# Ranking minibinder variants against a Winkia TIGR01440 protein

The target is a TIGR01440 family protein from Winkia.

Target sequence: MSPQTDISAEQVRTQVADLVKELLEKAKLSDGDAIVVGCSSSEILGDRIGKASSPQIGEAVWQGVCAATDGTGVTPIAQCCEHLNRALVVPAELARKRGFERVNAVPQLHAGGSFSCAAYAHIQEPWLVEKVAVEGGLDIGDTFIGMHLKHVASPVRLAATEVGAAHVTAARTRPKYIGGERAHYDQNLK

Starting minibinder: MRIRDLTENQKRYVRLMIEEELGLEPGDKGIDDFLLSKLTPEQRERVYEIYDVLGFSREDVDEYFR

Co-folded model of the target and the binder:
Amino acid sequence: MSPQTDISAEQVRTQVADLVKELLEKAKLSDGDAIVVGCSSSEILGDRIGKASSPQIGEAVWQGVCAATDGTGVTPIAQCCEHLNRALVVPAELARKRGFERVNAVPQLHAGGSFSCAAYAHIQEPWLVEKVAVEGGLDIGDTFIGMHLKHVASPVRLAATEVGAAHVTAARTRPKYIGGERAHYDQNLK
Amino acid sequence: MRIRDLTENQKRYVRLMIEEELGLEPGDKGIDDFLLSKLTPEQRERVYEIYDVLGFSREDVDEYFR
């Protein structure tokens, strides 16, 4: 059952900003890191008709993400819906630095989703890329961001577990262990 | 920032939002092809709401669309 409370774009923006700020702190993400954000604005809205529409919700989510990441050196990237293979909208600068291969699509509301449309509109030089491996992520609406996280993804508990009707999860990543029988490991990288 | 300062990506984005809100077919025309005077009062309010989320006042919208 979806919640009966109306949710406004302003509430979404504020809630998302708080979630991302908490993720950055708990995952100890900093300058040079990137996070993937997946968002289904239809899941946020659930069954109800409110003042805010799906595109307005997607815009508010992107605004909240940027409010939290601006000035931190952490780069947010937006995951598209499955109709674009959950490809990512990334700033070209990040893509060039990390060697991502550009792919050709422009998000649409019904093939990409409203959140990725917002990211594409507001990122100055947006690229789509098919696959990344980034340091953390926030998933609003069960969009399966794990496809785009470094191994190994580890959950991060956030104080809030919902935005509107959408379930929220968050992740950090840790380095994989490497080597065999004689390997020693840095315990600070767990 | 004024509506006329939007980038081409942003203009396309606003068009997508308006088409969705008004139930219009996706088309070749940008937002610049719509005149507020041709919309019903209900449709105009939806357009104002879209621009409001983007940070633009009703006055900004009225000035842009004459």

All structures and effects on binding here are a prediction model's presumably reasonable guesses, not measurements.

## Binder position 16 and the second helix

What happens with L16F+I50E? Binder Leu16, on the first helix, rests against target Leu109, while binder Ile50, on the second, just grazes target Gln56. Predicted binding is far weaker, and the starting design remains the running best. The variant cannot be placed reliably on the target, so there are no new contacts to interpret. A rigid ring at 16 or a charge replacing the hydrophobic Ile50 could each be responsible.

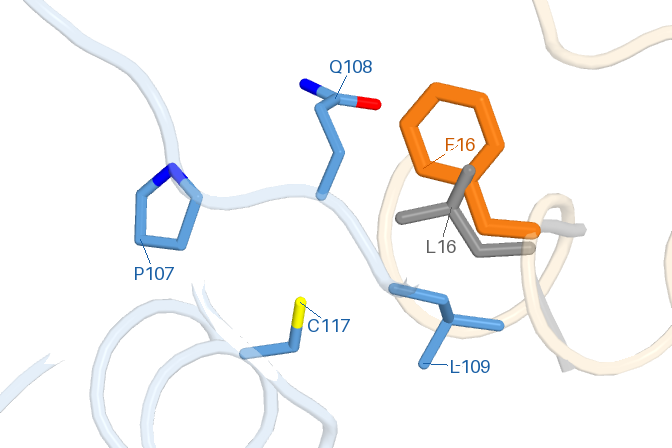
L16F is shown near target Gln108, Leu109 and Cys117, with the old side chain gray, the new one orange and target residues blue. Only one of the repeated predictions is pictured each time, with dashes for its possible hydrogen bonds; the text goes by what most predictions agree on, which may be fewer bonds.

How do the smaller side chains of I50V+V53G fare? Binder Ile50 lightly touches target Gln56. Binder Val53 nestles against target Ala9, Gln56 and Glu59, and its backbone hydrogen-bonds to target Gln63. The calculation strongly disfavors this variant and yields no dependable bound arrangement. Glycine removes valine's packing surface and tends to loosen helices, a plausible cause, though the shortening at 50 may contribute.

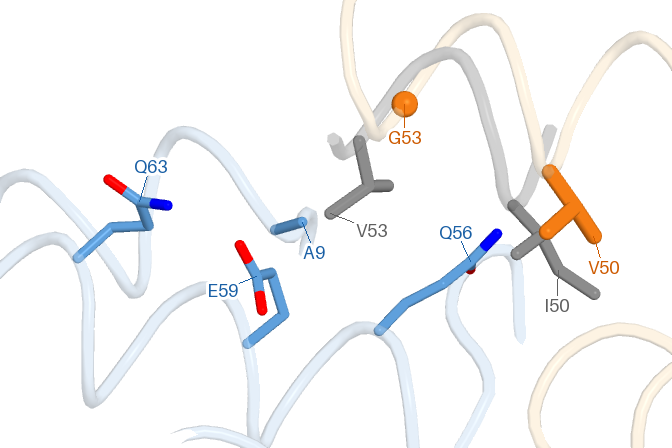
I50V+V53G is shown with target Ala9, Gln56, Glu59 and Gln63.

What does L16Y+L54A do? Binder Leu16 contacts target Leu109, and binder Leu54 lies against target Glu59. The variant is a much poorer predicted binder than the running best. Its position on the target is too uncertain to read. An aromatic ring may fit badly at 16, or alanine may leave a gap at 54, but the edits cannot be judged separately.

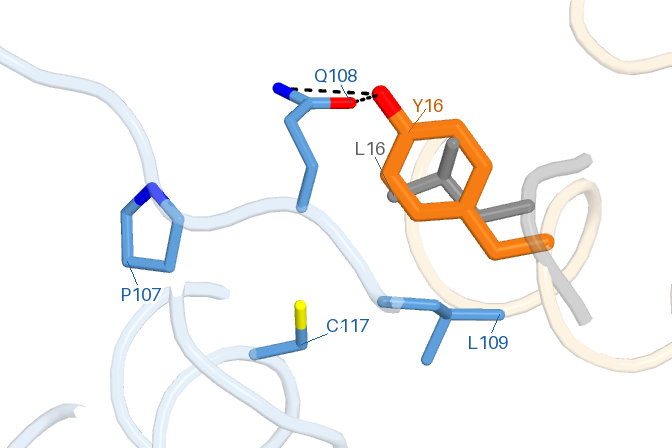
L16Y is shown beside target Pro107, Gln108, Leu109 and Cys117.

## Polar contacts around target Tyr120 and Gln56

What follows from N9R? Binder Asn9, on the first helix, sits against target Tyr120. The edit is predicted to improve binding and joins the running best. Arg9 keeps that contact, reaches target Pro126, and hydrogen-bonds to the backbone of target Tyr120, Ile123 and Gln124. Backbone carbonyls are good acceptors, and arginine probably has both the length and the donor groups to use them.

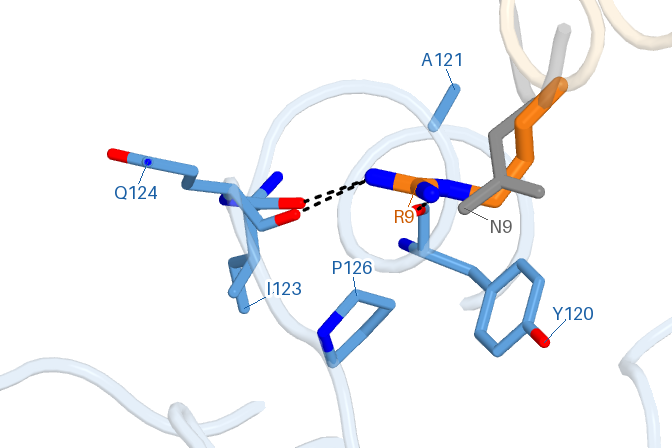
N9R is shown with target Tyr120, Ile123, Gln124 and Pro126.

How does E49S compare? Binder Glu49, on the second helix, makes only glancing contact with target Gln56. Predicted binding is stronger, so the edit is carried forward with N9R. Ser49 hydrogen-bonds to target Gln56, suggesting that a short hydroxyl side chain is better placed for this partner than a long, flexible acid.

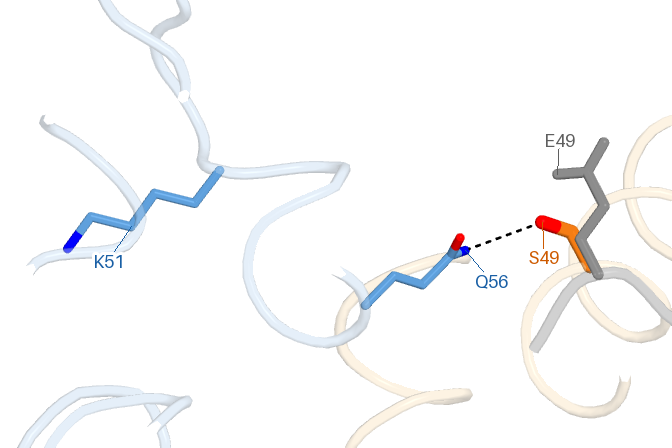
E49S is shown near target Lys51 and Gln56.

What is the effect of Q10E+E21W? In the running best, binder Gln10 hydrogen-bonds to the backbone of target Ala121, and binder Glu21 brushes target Ser53 and Gln56. The pair is predicted to impair binding and is dropped. Glu10 bonds to target His122 instead, while Trp21 leans on target Ser53 and Gln56. Unlike glutamine, charged glutamate cannot donate a hydrogen bond to a backbone carbonyl, which may explain the loss, although tryptophan's bulk could also matter.

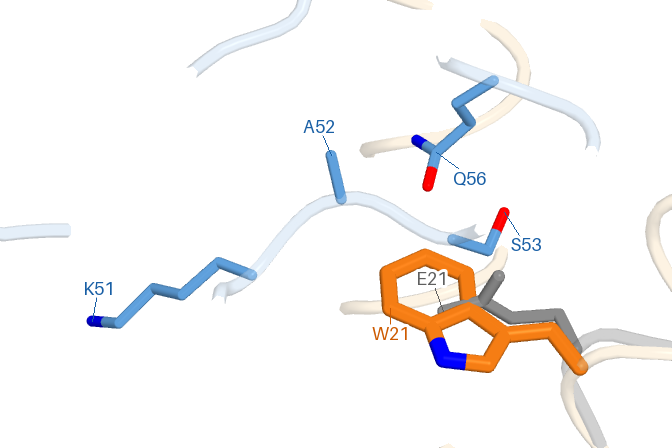
E21W is shown with target Lys51, Ala52, Ser53 and Gln56.

## The first helix beside target Leu109, Cys117 and Tyr120

Where does L16M+Y51F rank? Binder Leu16 now only skims target Gln108 and Leu109, and binder Tyr51, on the second helix, has no consistent partner on the target. This variant is a better predicted binder, and both edits enter the running best. Met16 fits against target Leu109 and Cys117, while Phe51 still makes no lasting contact. Flexible methionine plausibly follows this hydrophobic surface better than branched leucine, but an indirect contribution from Phe51 cannot be excluded.

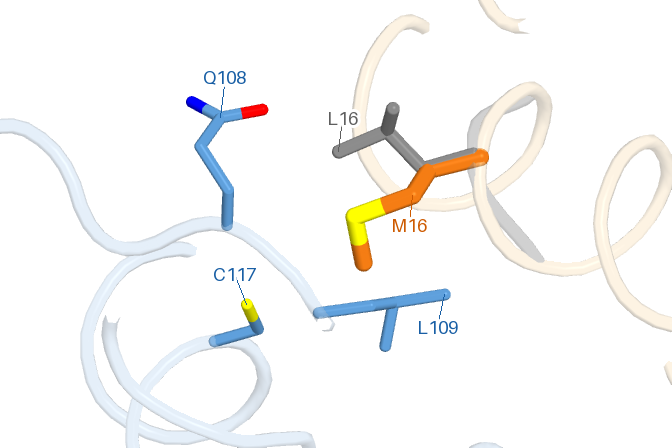
L16M is shown beside target Gln108, Leu109 and Cys117.

What does R9W change? Binder Arg9 lies against target Tyr120 and Pro126 and bonds to the backbone of target Tyr120, Ile123 and Gln124. Predicted binding is reduced, so arginine stays. Trp9 touches target Val106 and Tyr120 without those hydrogen bonds, and its nonpolar contact apparently does not repay their loss.

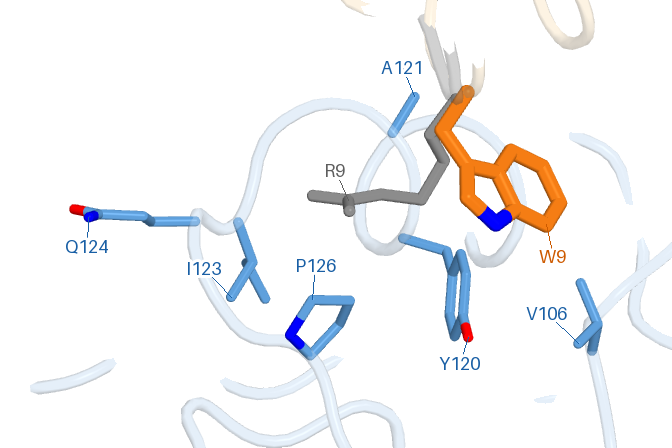
R9W is shown with target Val106, Tyr120, Ile123, Gln124 and Pro126.

## Both helices around target Pro55 and Gln56

How does I50M affect the design? In the running best, binder Ile50 sits snugly against target Gln56. Predicted binding is essentially unchanged, and isoleucine is retained. Met50 only grazes that glutamine, binder Ser49 loses its hydrogen bond to it, and binder Tyr13 no longer presses against target Glu59. These thinner contacts do not explain the even outcome.

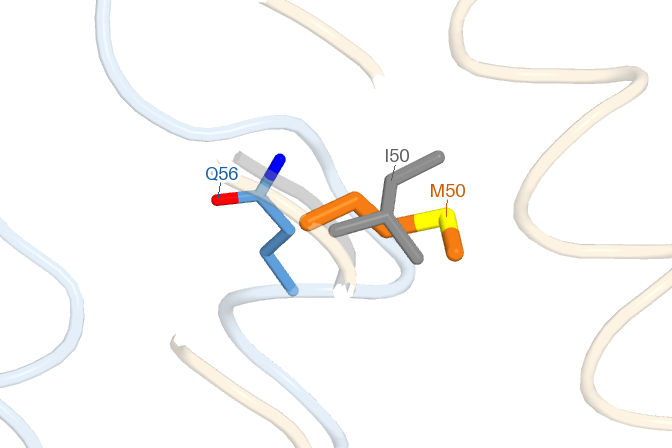
I50M is shown next to target Gln56.

What comes of M17K? Binder Met17, on the first helix, covers target Pro55 and Gln56. The edit is predicted to impair binding severely and is not kept. No trustworthy complex emerges. Lysine resembles methionine in length, so the likely problem is its charge, which is costly to strip of water against a nonpolar proline ring.

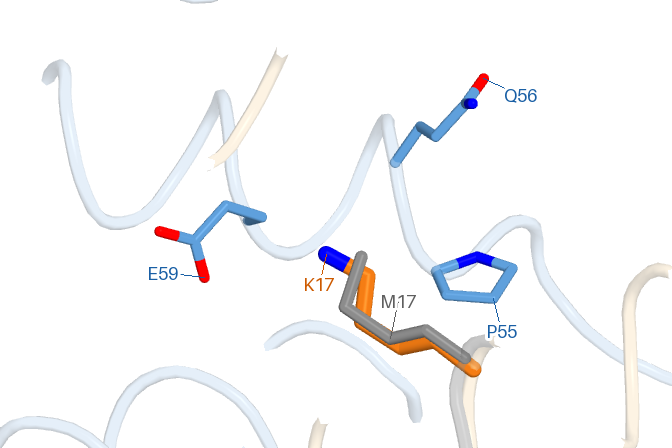
M17K is shown with target Pro55, Gln56 and Glu59.

What about E20D+V53R? Binder Glu20 spans target Pro55 and Leu109, while binder Val53 meets target Ala9, Gln56 and Glu59 and bonds through its backbone to target Gln63. Predicted binding is much weaker, and the running best stands. The shorter Asp20 reaches only target Pro55. Arg53 keeps the backbone bond but trades valine's packing for a hydrogen bond to target Gln56. Elsewhere, binder Glu21 loses its bond to target Ser53, and binder Ser49 and Ile50 lose their hold on target Gln56. Arginine may disturb this cluster, though either edit could account for the drop.

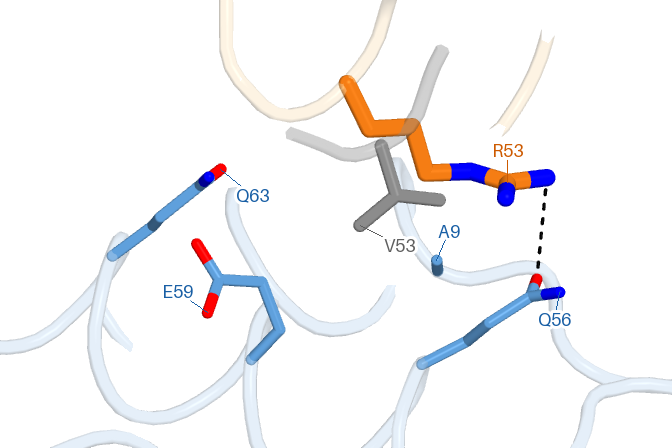
V53R is shown among target Ala9, Gln56, Glu59 and Gln63.

How do the histidines of I50H+V53H fare? Binder Ile50 and Val53 both contact target Gln56, and the valine also meets target Ala9, Glu59 and Gln63. The variant is heavily disfavored by the calculation and set aside. His50 still contacts target Gln56, but His53 retains only target Ala9 and the backbone bond to target Gln63. Binder Met17 also loses touch with target Gln56. A polar ring probably fits poorly where compact valine sat, though neither edit is tested alone.

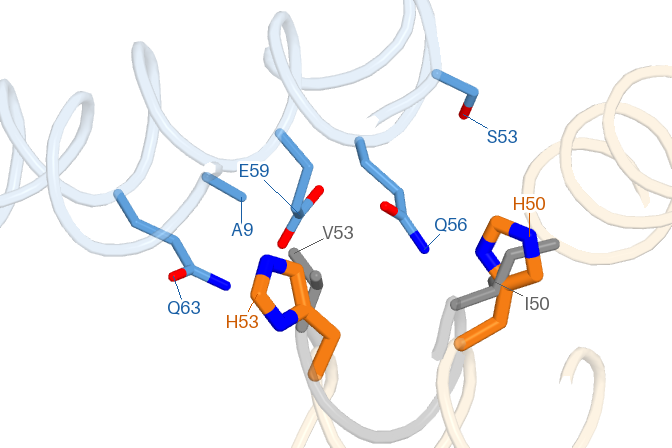
I50H+V53H is shown with target Ala9, Ser53, Gln56, Glu59 and Gln63.

What does E21Y bring? Binder Glu21 hydrogen-bonds to target Ser53 in the running best. Predicted binding stays about level, and the edit is not carried forward. Tyr21 lies against target Ser53 and Gln56, and binder Ser49 gains a backbone hydrogen bond to the latter. The new contacts may simply offset the lost bond.

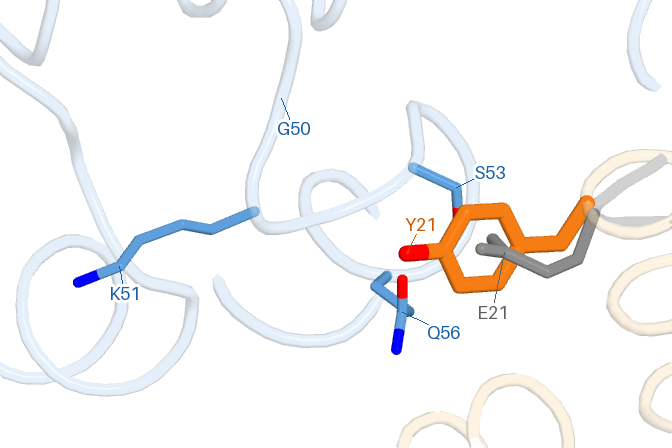
E21Y is shown near target Gly50, Lys51, Ser53 and Gln56.

## The target helices bearing Tyr120 and Glu59

Where does R9F leave the design? Binder Arg9 contacts target Tyr120 and Pro126 while bonding to the backbone of target Tyr120, Ile123 and Gln124. The variant is a far poorer predicted binder, so Arg9 remains. Phe9 rests on target Val106, Tyr120 and Ala121, and binder Tyr13 loses its packing against target Glu59. As with tryptophan, the likely cost is the missing hydrogen bonds, which a phenyl ring cannot supply.

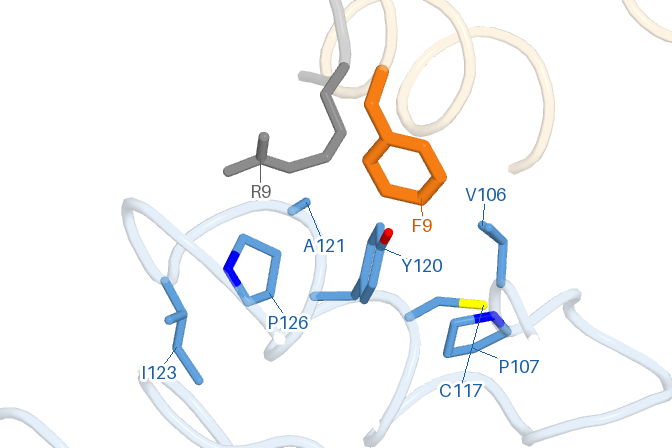
R9F is shown with target Val106, Tyr120, Ala121, Ile123 and Pro126.

What happens with L54N? Binder Leu54, on the second helix, leans against target Glu59. Predicted binding is weaker, and leucine is kept. Asn54 makes only faint contact with target Glu59, Gln63 and His122. Binder Tyr13 gains contact with target His122, but binder Val53 parts from target Ala9. Leucine's larger nonpolar side chain probably helps seat this stretch of helix.

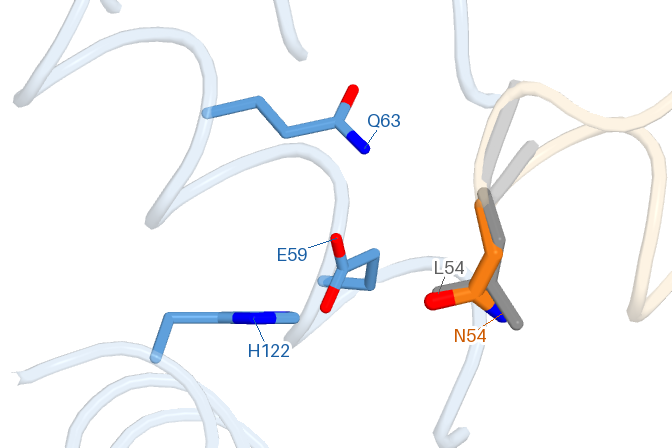
L54N is shown beside target Glu59, Gln63 and His122.

## The whole interface

The best design in the series is N9R+L16M+E49S+Y51F, a far better predicted binder than the start, with a confidently modelled interface.

Final sequence: MRIRDLTERQKRYVRMMIEEELGLEPGDKGIDDFLLSKLTPEQRERVYSIFDVLGFSREDVDEYFR

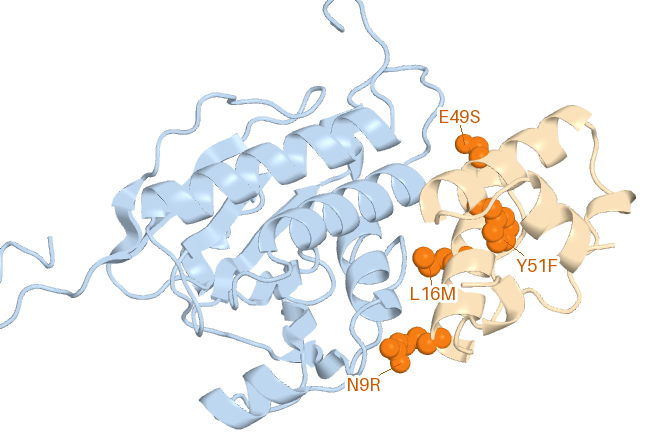
The final complex is shown with the target pale blue, the binder pale orange and side chains that differ from the start as orange spheres.

What does this target want from a binder? On the first helix, the predictions favor a long hydrogen-bond donor, Arg9, facing the target backbone around Tyr120 to Gln124. They also favor flexible nonpolar side chains, with Met16 against target Leu109 and Cys117 and Met17 against target Pro55. Binder Gln10, Tyr13 and Glu20 add to this face, though none is varied alone, and position 21 accepts glutamate or tyrosine.

On the second helix, the predictions favor a small polar Ser49 for target Gln56, isoleucine or methionine at 50, and compact Val53 with Leu54 against the target helix bearing Glu59. They argue against aromatic rings at 9, lysine at 17 and asparagine at 54. On the weaker evidence of paired edits, they also discourage aromatic rings at 16 and glycine or bulky polar residues at 53.